Side-chain changes in an antibody against a putative Bacteroidota nucleotidyltransferase

The surface covered by this binder spans helices, strands and loops of a putative nucleotidyltransferase from Bacteroidota, and it mixes aromatic, aliphatic, polar and charged side chains. Every structure here is computed, and every gain, loss or tie is an estimate rather than a measurement.

Target sequence: MEIINIHTKTLERLCQKYSVKRMYVFGSVTTPLFTQESDLDFLIDFDDKLDFATYANNFFLLQEELSNLFHRKIDLITEKSLRNPYLIESINASKKMIYGSE

Starting antibody Fv: VH: QVHLEESGGGLVKPGGSLRLSCVASGFSFSGYFMSWIRQAPGKGLEWLSYISPDGDEISNADSMKGRFTISRDNARSSLYLQVHSLRVEDTAVYYCARIDFSRSKNTDYFAHWGQGTLVTVSS VL: QSALTQPPSASGTPGQRVTISCSGSSSNILFLGAHWYQQLPGTAPKLLIYSNYRRPSGVPDRFSGSRSGTSASLAISGLRSEDEADYYCAAWDFFGSVYVFGTGTKVTVL

Predicted complex (target, then binder):
Amino acid sequence: MEIINIHTKTLERLCQKYSVKRMYVFGSVTTPLFTQESDLDFLIDFDDKLDFATYANNFFLLQEELSNLFHRKIDLITEKSLRNPYLIESINASKKMIYGSE
Amino acid sequence: QVHLEESGGGLVKPGGSLRLSCVASGFSFSGYFMSWIRQAPGKGLEWLSYISPDGDEISNADSMKGRFTISRDNARSSLYLQVHSLRVEDTAVYYCARIDFSRSKNTDYFAHWGQGTLVTVSS
Amino acid sequence: QSALTQPPSASGTPGQRVTISCSGSSSNILFLGAHWYQQLPGTAPKLLIYSNYRRPSGVPDRFSGSRSGTSASLAISGLRSEDEADYYCAAWDFFGSVYVFGTGTKVTVL
Repeated sequence: MEIINIHTKTLERLCQKYSVKRMYVFGSVTTPLFTQESDLDFLIDFDDKLDFATYANNFFLLQEELSNLFHRKIDLITEKSLRNPYLIESINASKKMIYGSE
Repeated sequence: QVHLEESGGGLVKPGGSLRLSCVASGFSFSGYFMSWIRQAPGKGLEWLSYISPDGDEISNADSMKGRFTISRDNARSSLYLQVHSLRVEDTAVYYCARIDFSRSKNTDYFAHWGQGTLVTVSS
Repeated sequence: QSALTQPPSASGTPGQRVTISCSGSSSNILFLGAHWYQQLPGTAPKLLIYSNYRRPSGVPDRFSGSRSGTSASLAISGLRSEDEADYYCAAWDFFGSVYVFGTGTKVTVL
């Protein structure tokens, strides 16, 4: 969580820039098992009013900016595309909201 | 260890029907999404359908519209594909496949396939 | 529903590097990544690469994958005669809740 907390202000700016309603981190970053080689895992939900073209463009750009910010592989998942039952269980067990409400 | 064995293929006339079966062993069948995929001779792979572990969630390719029905019997570790109103273009090898989800990514893929059962639709 | 687009063929001599492209869309490869399957003559497909670049246990590291935007690529380094097969990319499509295979690429070892 330290690597996330260092960048809180930048993450808020990116969420505002790309119309992210909620952002969570999950997985190893929330645990002592996090290492230099660990991916960073984010779960997001965009503003409900985005058309698909904007949604897709913002997803691509946000993924690039997160990768540049953290200098590592980023796994960015939207709530609407989430279907993996093992991942859903893991996310619900570890997720921490870092931007947004409810 | 994981085994999937298809059966029920054969020669059938246009307009006919078949029930394809897939018997699973070496894993807890009732815990997995399952899929049917086909391949016409000399052609590429075509995904047909999946079914959730409890049978409540089904997704079908457009090519199946109203002619094919996926089902499962968890007590018999079996997956089924009921095929109706068969056409010559339905001639293919039909594969049973287990859907595997990544442990950490929101993605799924087919790591385990049967050897397929051939359906030939010809007059 | 549209297949992912691949070149119909690729070839190389033993030891060469061969690459295969796969063109998808924002509704599939961009959000959910790409997978690759190898089909040897007369056999069922086998998973080769999943989640863009990950190798299942038992797949040699001379097989590698990548994704850029809506496109994916498979590379085979140190080409061997046993690599002569059909290769399919695949992706889940977010909109249709469907799985989509690529058109397939036949790799020939000269």

Residues are numbered sequentially along each chain. Binder residues are marked heavy or light, and all others belong to the target. Each trial makes one change to the parent, the best design so far. The first parent is the starting Fv, which the model cannot place on the target with confidence.

What happens with heavy N106H, in CDR-H3? Result: Predicted binding is reduced. Histidine replaces a small amide with a larger ring, but neither design has a reliable pose, so no contact can be blamed.

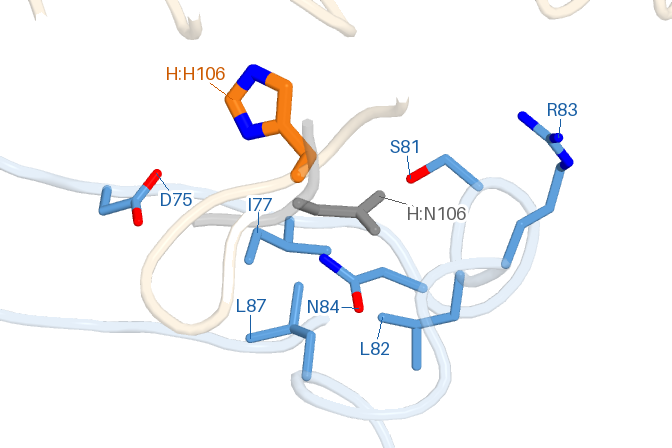
Heavy N106H with target I77, S81, L82, R83, N84 and L87, the old side chain in gray, the new in orange and target residues in blue. In every panel, a dashed line is a polar contact in that particular model; the discussion ignores those that don't recur across predictions.

How does light W92Q, in CDR-L3, compare with the parent? Result: It comes out behind in the prediction. Trading a broad aromatic ring for a polar amide may remove useful packing surface, though the placement is uncertain both before and after.

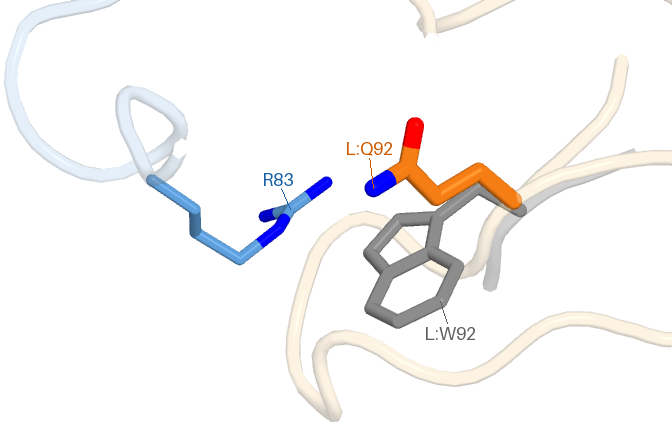
Light W92Q with target R83.

What does light R54N do in CDR-L2? Result: Predicted binding is essentially unchanged. A positive charge is removed, and the antibody still has no dependable position on the target.

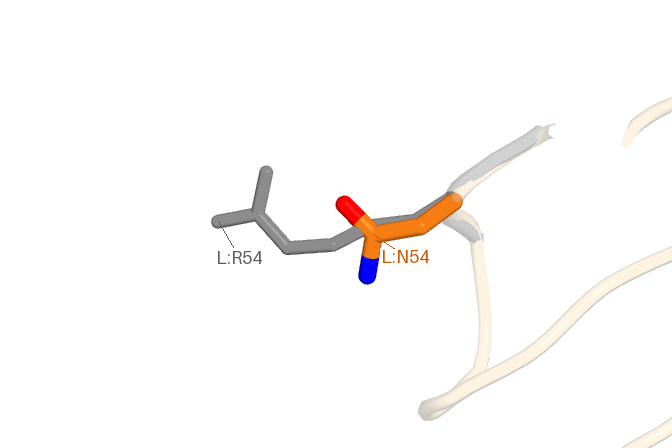
Light R54N, with the old binder laid onto the new pose and no target residue close enough to draw.

How does heavy N106W fare in CDR-H3? Result: The variant is less likely to bind, by the model. Tryptophan, like histidine, is bulkier than asparagine, so space may be limited here. The pose remains too uncertain to check this.

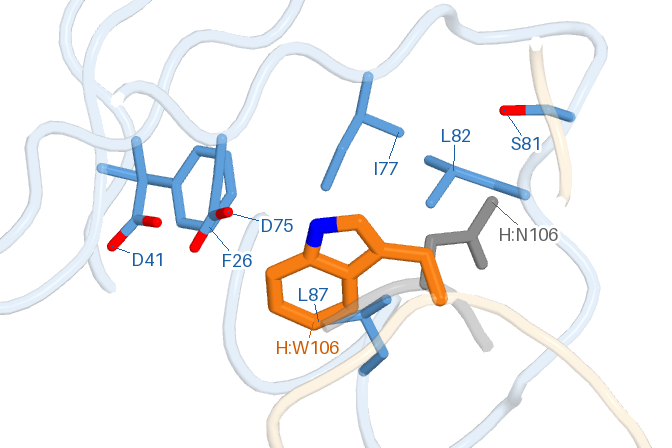
Heavy N106W with target F26, D41, D75, I77, S81, L82 and L87.

What is the effect of heavy F101I, also in CDR-H3? Result: It comes out about level in the prediction. The side chain stays hydrophobic while losing its ring, and neither version settles into a trustworthy pose.

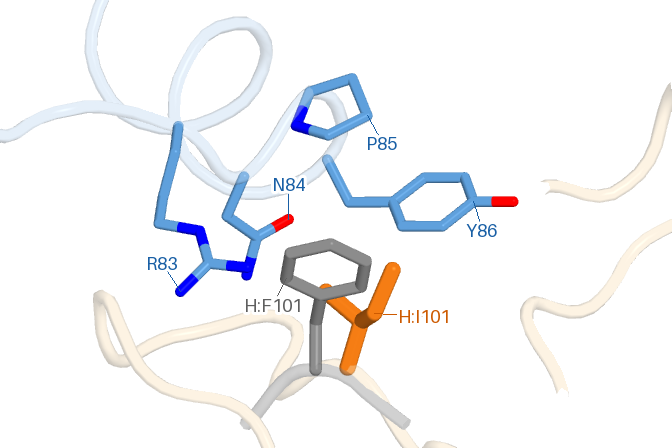
Heavy F101I with target R83, N84, P85 and Y86.

How does heavy Y32F, in CDR-H1, compare? Result: Predicted binding stays about the same. Only a hydroxyl is removed, and with the placement still unresolved, the tie says little about this residue's role.

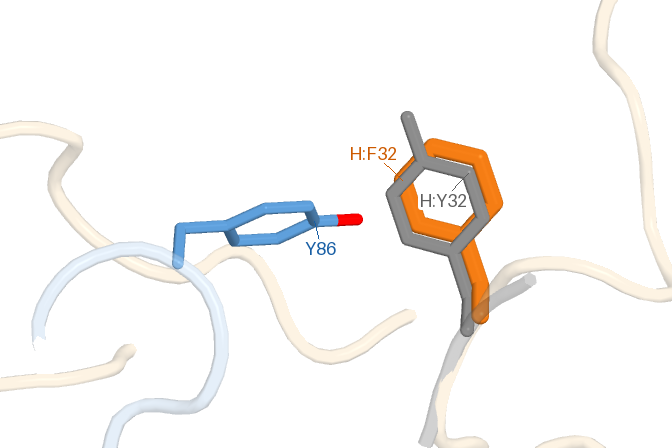
Heavy Y32F with target Y86.

What follows from heavy K105L, in CDR-H3? Result: The design comes out behind in the prediction. Leucine cannot pair with acidic side chains as lysine can. That is a possible cause, but there is no reliable pose to confirm it.

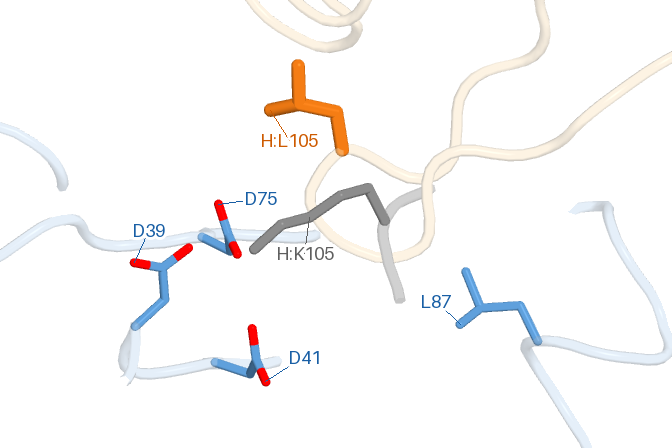
Heavy K105L with target D39, D41, D75 and L87.

What does heavy S104T do in the same loop? Result: Predicted binding is improved, and this becomes the parent. The antibody now takes a defined position, with heavy T104 brushing target D75 and L87. Such faint contact hardly explains the gain. Threonine's branched side chain may instead steady the shape of CDR-H3.

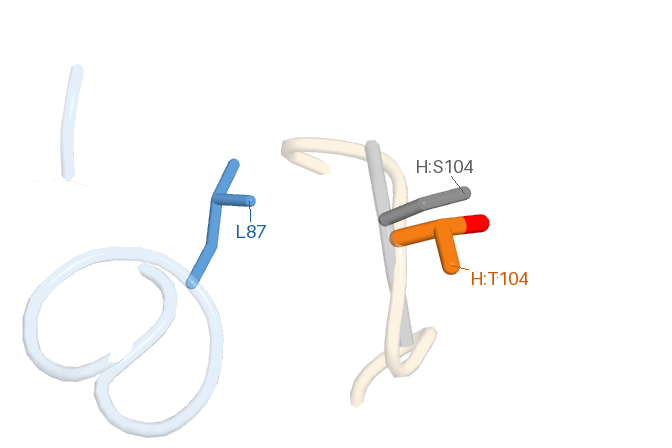
Heavy S104T with target L87.

How does light W92F fare in CDR-L3? Result: It is more likely to bind, by the model, and is carried forward. Both rings lie against target R83, whose long chain and flat guanidinium group suit an aromatic partner. The smaller ring may fit more easily, but the contacts do not show why it is preferred.

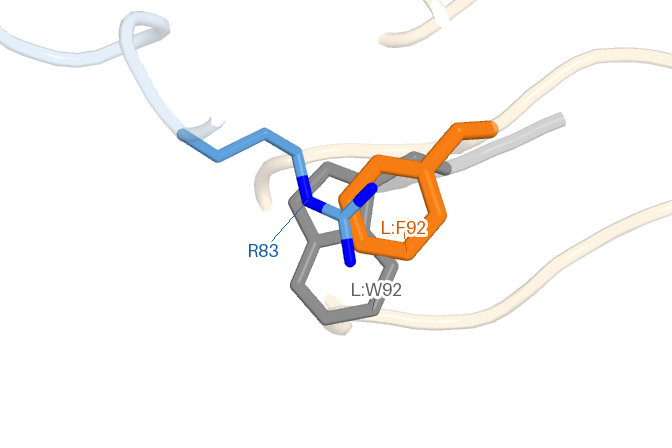
Light W92F with target R83.

What happens with heavy R103K, in CDR-H3? Result: Predicted binding is roughly unchanged, and the parent stays. Arginine rests against target Y86, whereas lysine keeps the charge but only grazes L87. That packing against Y86 seems to be dispensable.

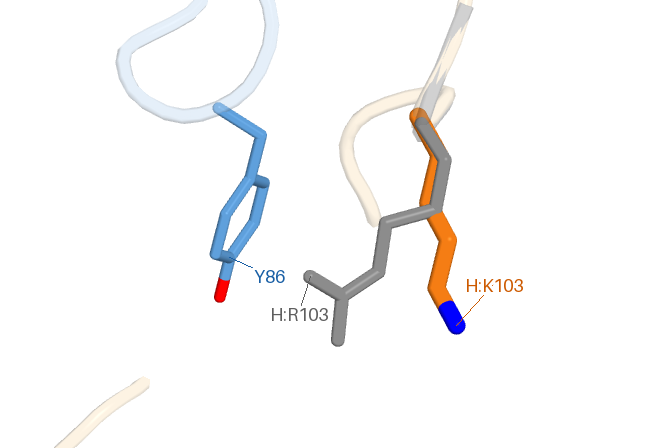
Heavy R103K with target Y86.

How does light F92L, in CDR-L3, compare? Result: It comes out about even in the prediction and is not kept. Leucine makes only faint contact with target R83, where phenylalanine packs against it. Heavy K105 loses its salt bridge to D75, and heavy N106 loses hydrogen bonds to the R83 and N84 backbone while gaining one to S81. Light F94 comes to rest on F52 and Y55, so gains may offset losses.

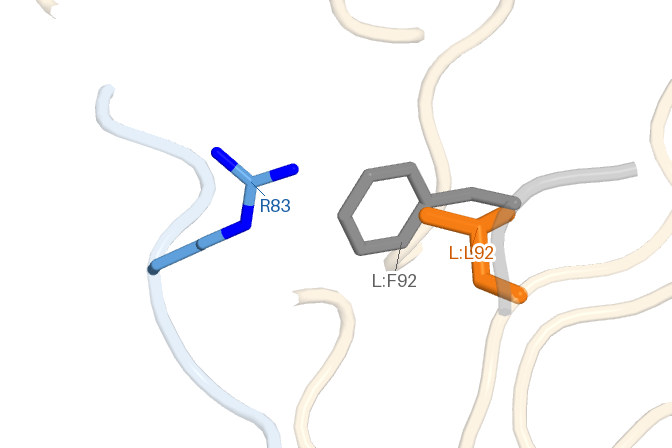
Light F92L with target R83.

What is the effect of light Y99L, further along CDR-L3? Result: The design is much less likely to bind, by the model. Tyrosine only brushes target R83, and leucine has no lasting target contact. Heavy N106 loses its hydrogen bond to the N84 backbone and gains one to S81, while light S26 leaves F52 and light F94 meets F52 and Y55.

Similar shifts accompany light F92L at no net cost, so they do not explain so large a drop. The tyrosine may support the neighbouring loops from within the antibody.

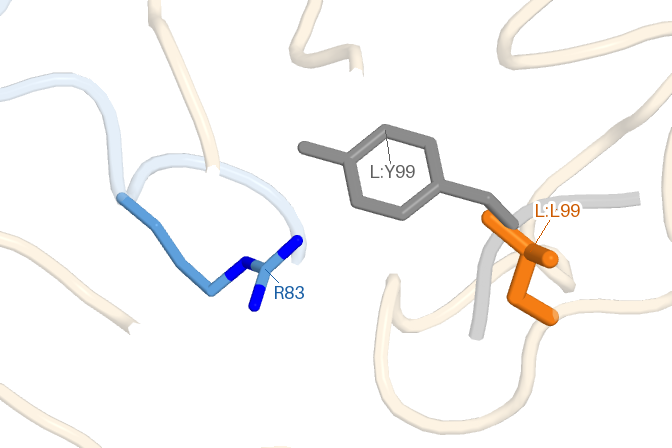
Light Y99L with target R83.

What does heavy N106T do in CDR-H3? Result: Predicted binding is sharply reduced. In the parent, asparagine packs against target I77, L82 and L87 and hydrogen-bonds to the backbone of S81, R83 and N84. With threonine, the model can no longer place the antibody reliably. A compact amide that both donates and accepts hydrogen bonds appears to match this site in a way that the shorter threonine and the larger histidine and tryptophan do not.

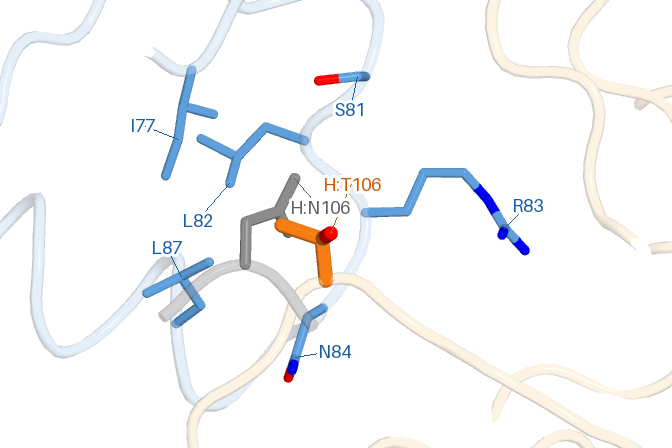
Heavy N106T with target I77, S81, L82, R83, N84 and L87.

How does light L32Y fare in CDR-L1? Result: It comes out far ahead in the prediction and becomes the parent. Leucine just reaches target S81, whereas tyrosine packs against S81 and R83 and hydrogen-bonds to the S81 backbone. A longer, flat side chain with a polar tip probably suits this loop by offering both kinds of contact. Elsewhere, light F94 gains packing on F52, while light S26 leaves F52 and light F31 leaves T78.

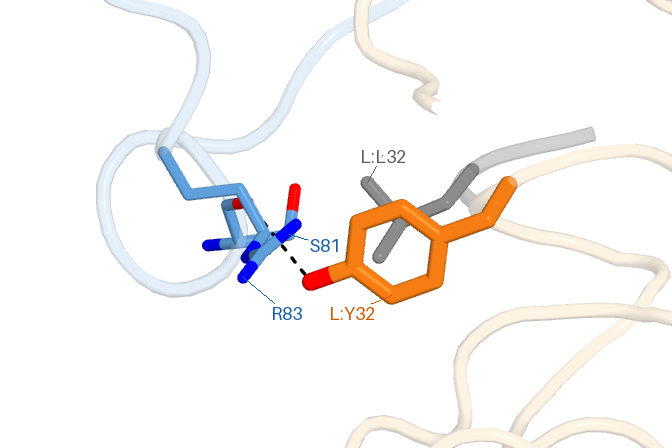
Light L32Y with target S81 and R83.

What happens when heavy R103K is made on this parent? Result: Predicted binding is again about unchanged, and arginine stays. This time lysine preserves the packing against target Y86 and adds a hydrogen bond to it. An extra bond evidently need not bring a gain, perhaps because water can satisfy the same groups.

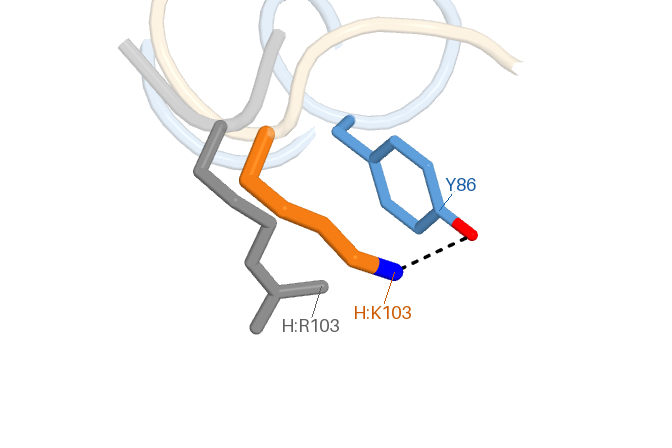
Heavy R103K with target Y86.

How does heavy D108E, in CDR-H3, compare? Result: The variant is about as likely to bind as the parent, by the model, and is not adopted. Both acids form a salt bridge with target R83. The longer glutamate also packs against R83, but heavy F101 stops doing so, which may amount to an even trade.

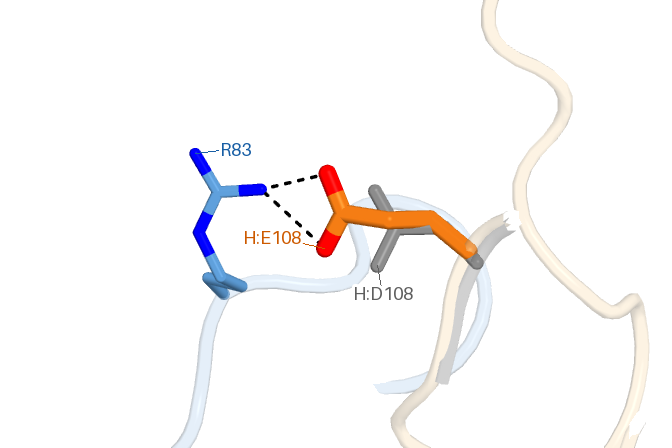
Heavy D108E with target R83.

What follows from light S26I, in CDR-L1? Result: Predicted binding is reduced. Serine skims target F52 and A56, and isoleucine packs against A56. However, light L30 loses its own contact with A56, and heavy K105 loses both its packing and its salt bridge with D75. The added bulk may nudge the antibody out of position, although light F92L loses the same salt bridge without falling behind.

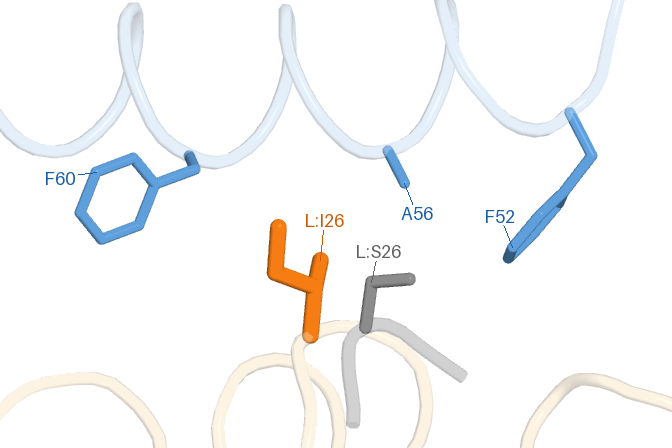
Light S26I with target F52, A56 and F60.

The best design carries heavy S104T and light L32Y/W92F. It comes out far ahead of the starting Fv in the prediction, and its interface is modelled with confidence.

Final sequence: VH: QVHLEESGGGLVKPGGSLRLSCVASGFSFSGYFMSWIRQAPGKGLEWLSYISPDGDEISNADSMKGRFTISRDNARSSLYLQVHSLRVEDTAVYYCARIDFSRTKNTDYFAHWGQGTLVTVSS VL: QSALTQPPSASGTPGQRVTISCSGSSSNILFYGAHWYQQLPGTAPKLLIYSNYRRPSGVPDRFSGSRSGTSASLAISGLRSEDEADYYCAAFDFFGSVYVFGTGTKVTVL

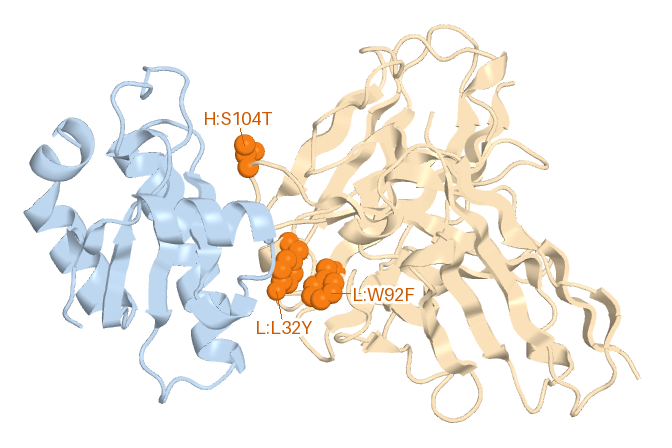
The whole final complex, with the target in pale blue, the binder in pale orange and the side chains that differ from the start as orange spheres.

The predictions favor a binder that grips the target stretch from S81 to L87. Asparagine at heavy 106 is central, bonding to the backbone there while packing against I77, L82 and L87. Tyrosine at light 32 adds packing and a backbone hydrogen bond at S81. Target R83 is met by the rings of light Y32, light F92 and heavy F101, and by an acid at heavy 108, where aspartate and glutamate do equally well. Light 92 favors a medium-sized hydrophobic side chain, phenylalanine or leucine, and heavy 103 accepts arginine or lysine.

On the acidic part of the site, heavy K105 pairs with target D39 and D75. The hydrophobic helical face of F52, Y55, A56, F59 and F60 is covered mainly by light L30, F31, F94 and F95, though these positions are not varied in the trials. The model also favors threonine over serine at heavy 104 and tyrosine over leucine at light 99, possibly for loop support.

The changes it disfavors are histidine, tryptophan or threonine at heavy 106, leucine at heavy 105 or light 99, glutamine at light 92, and isoleucine at light 26, where added packing comes with lost contacts elsewhere.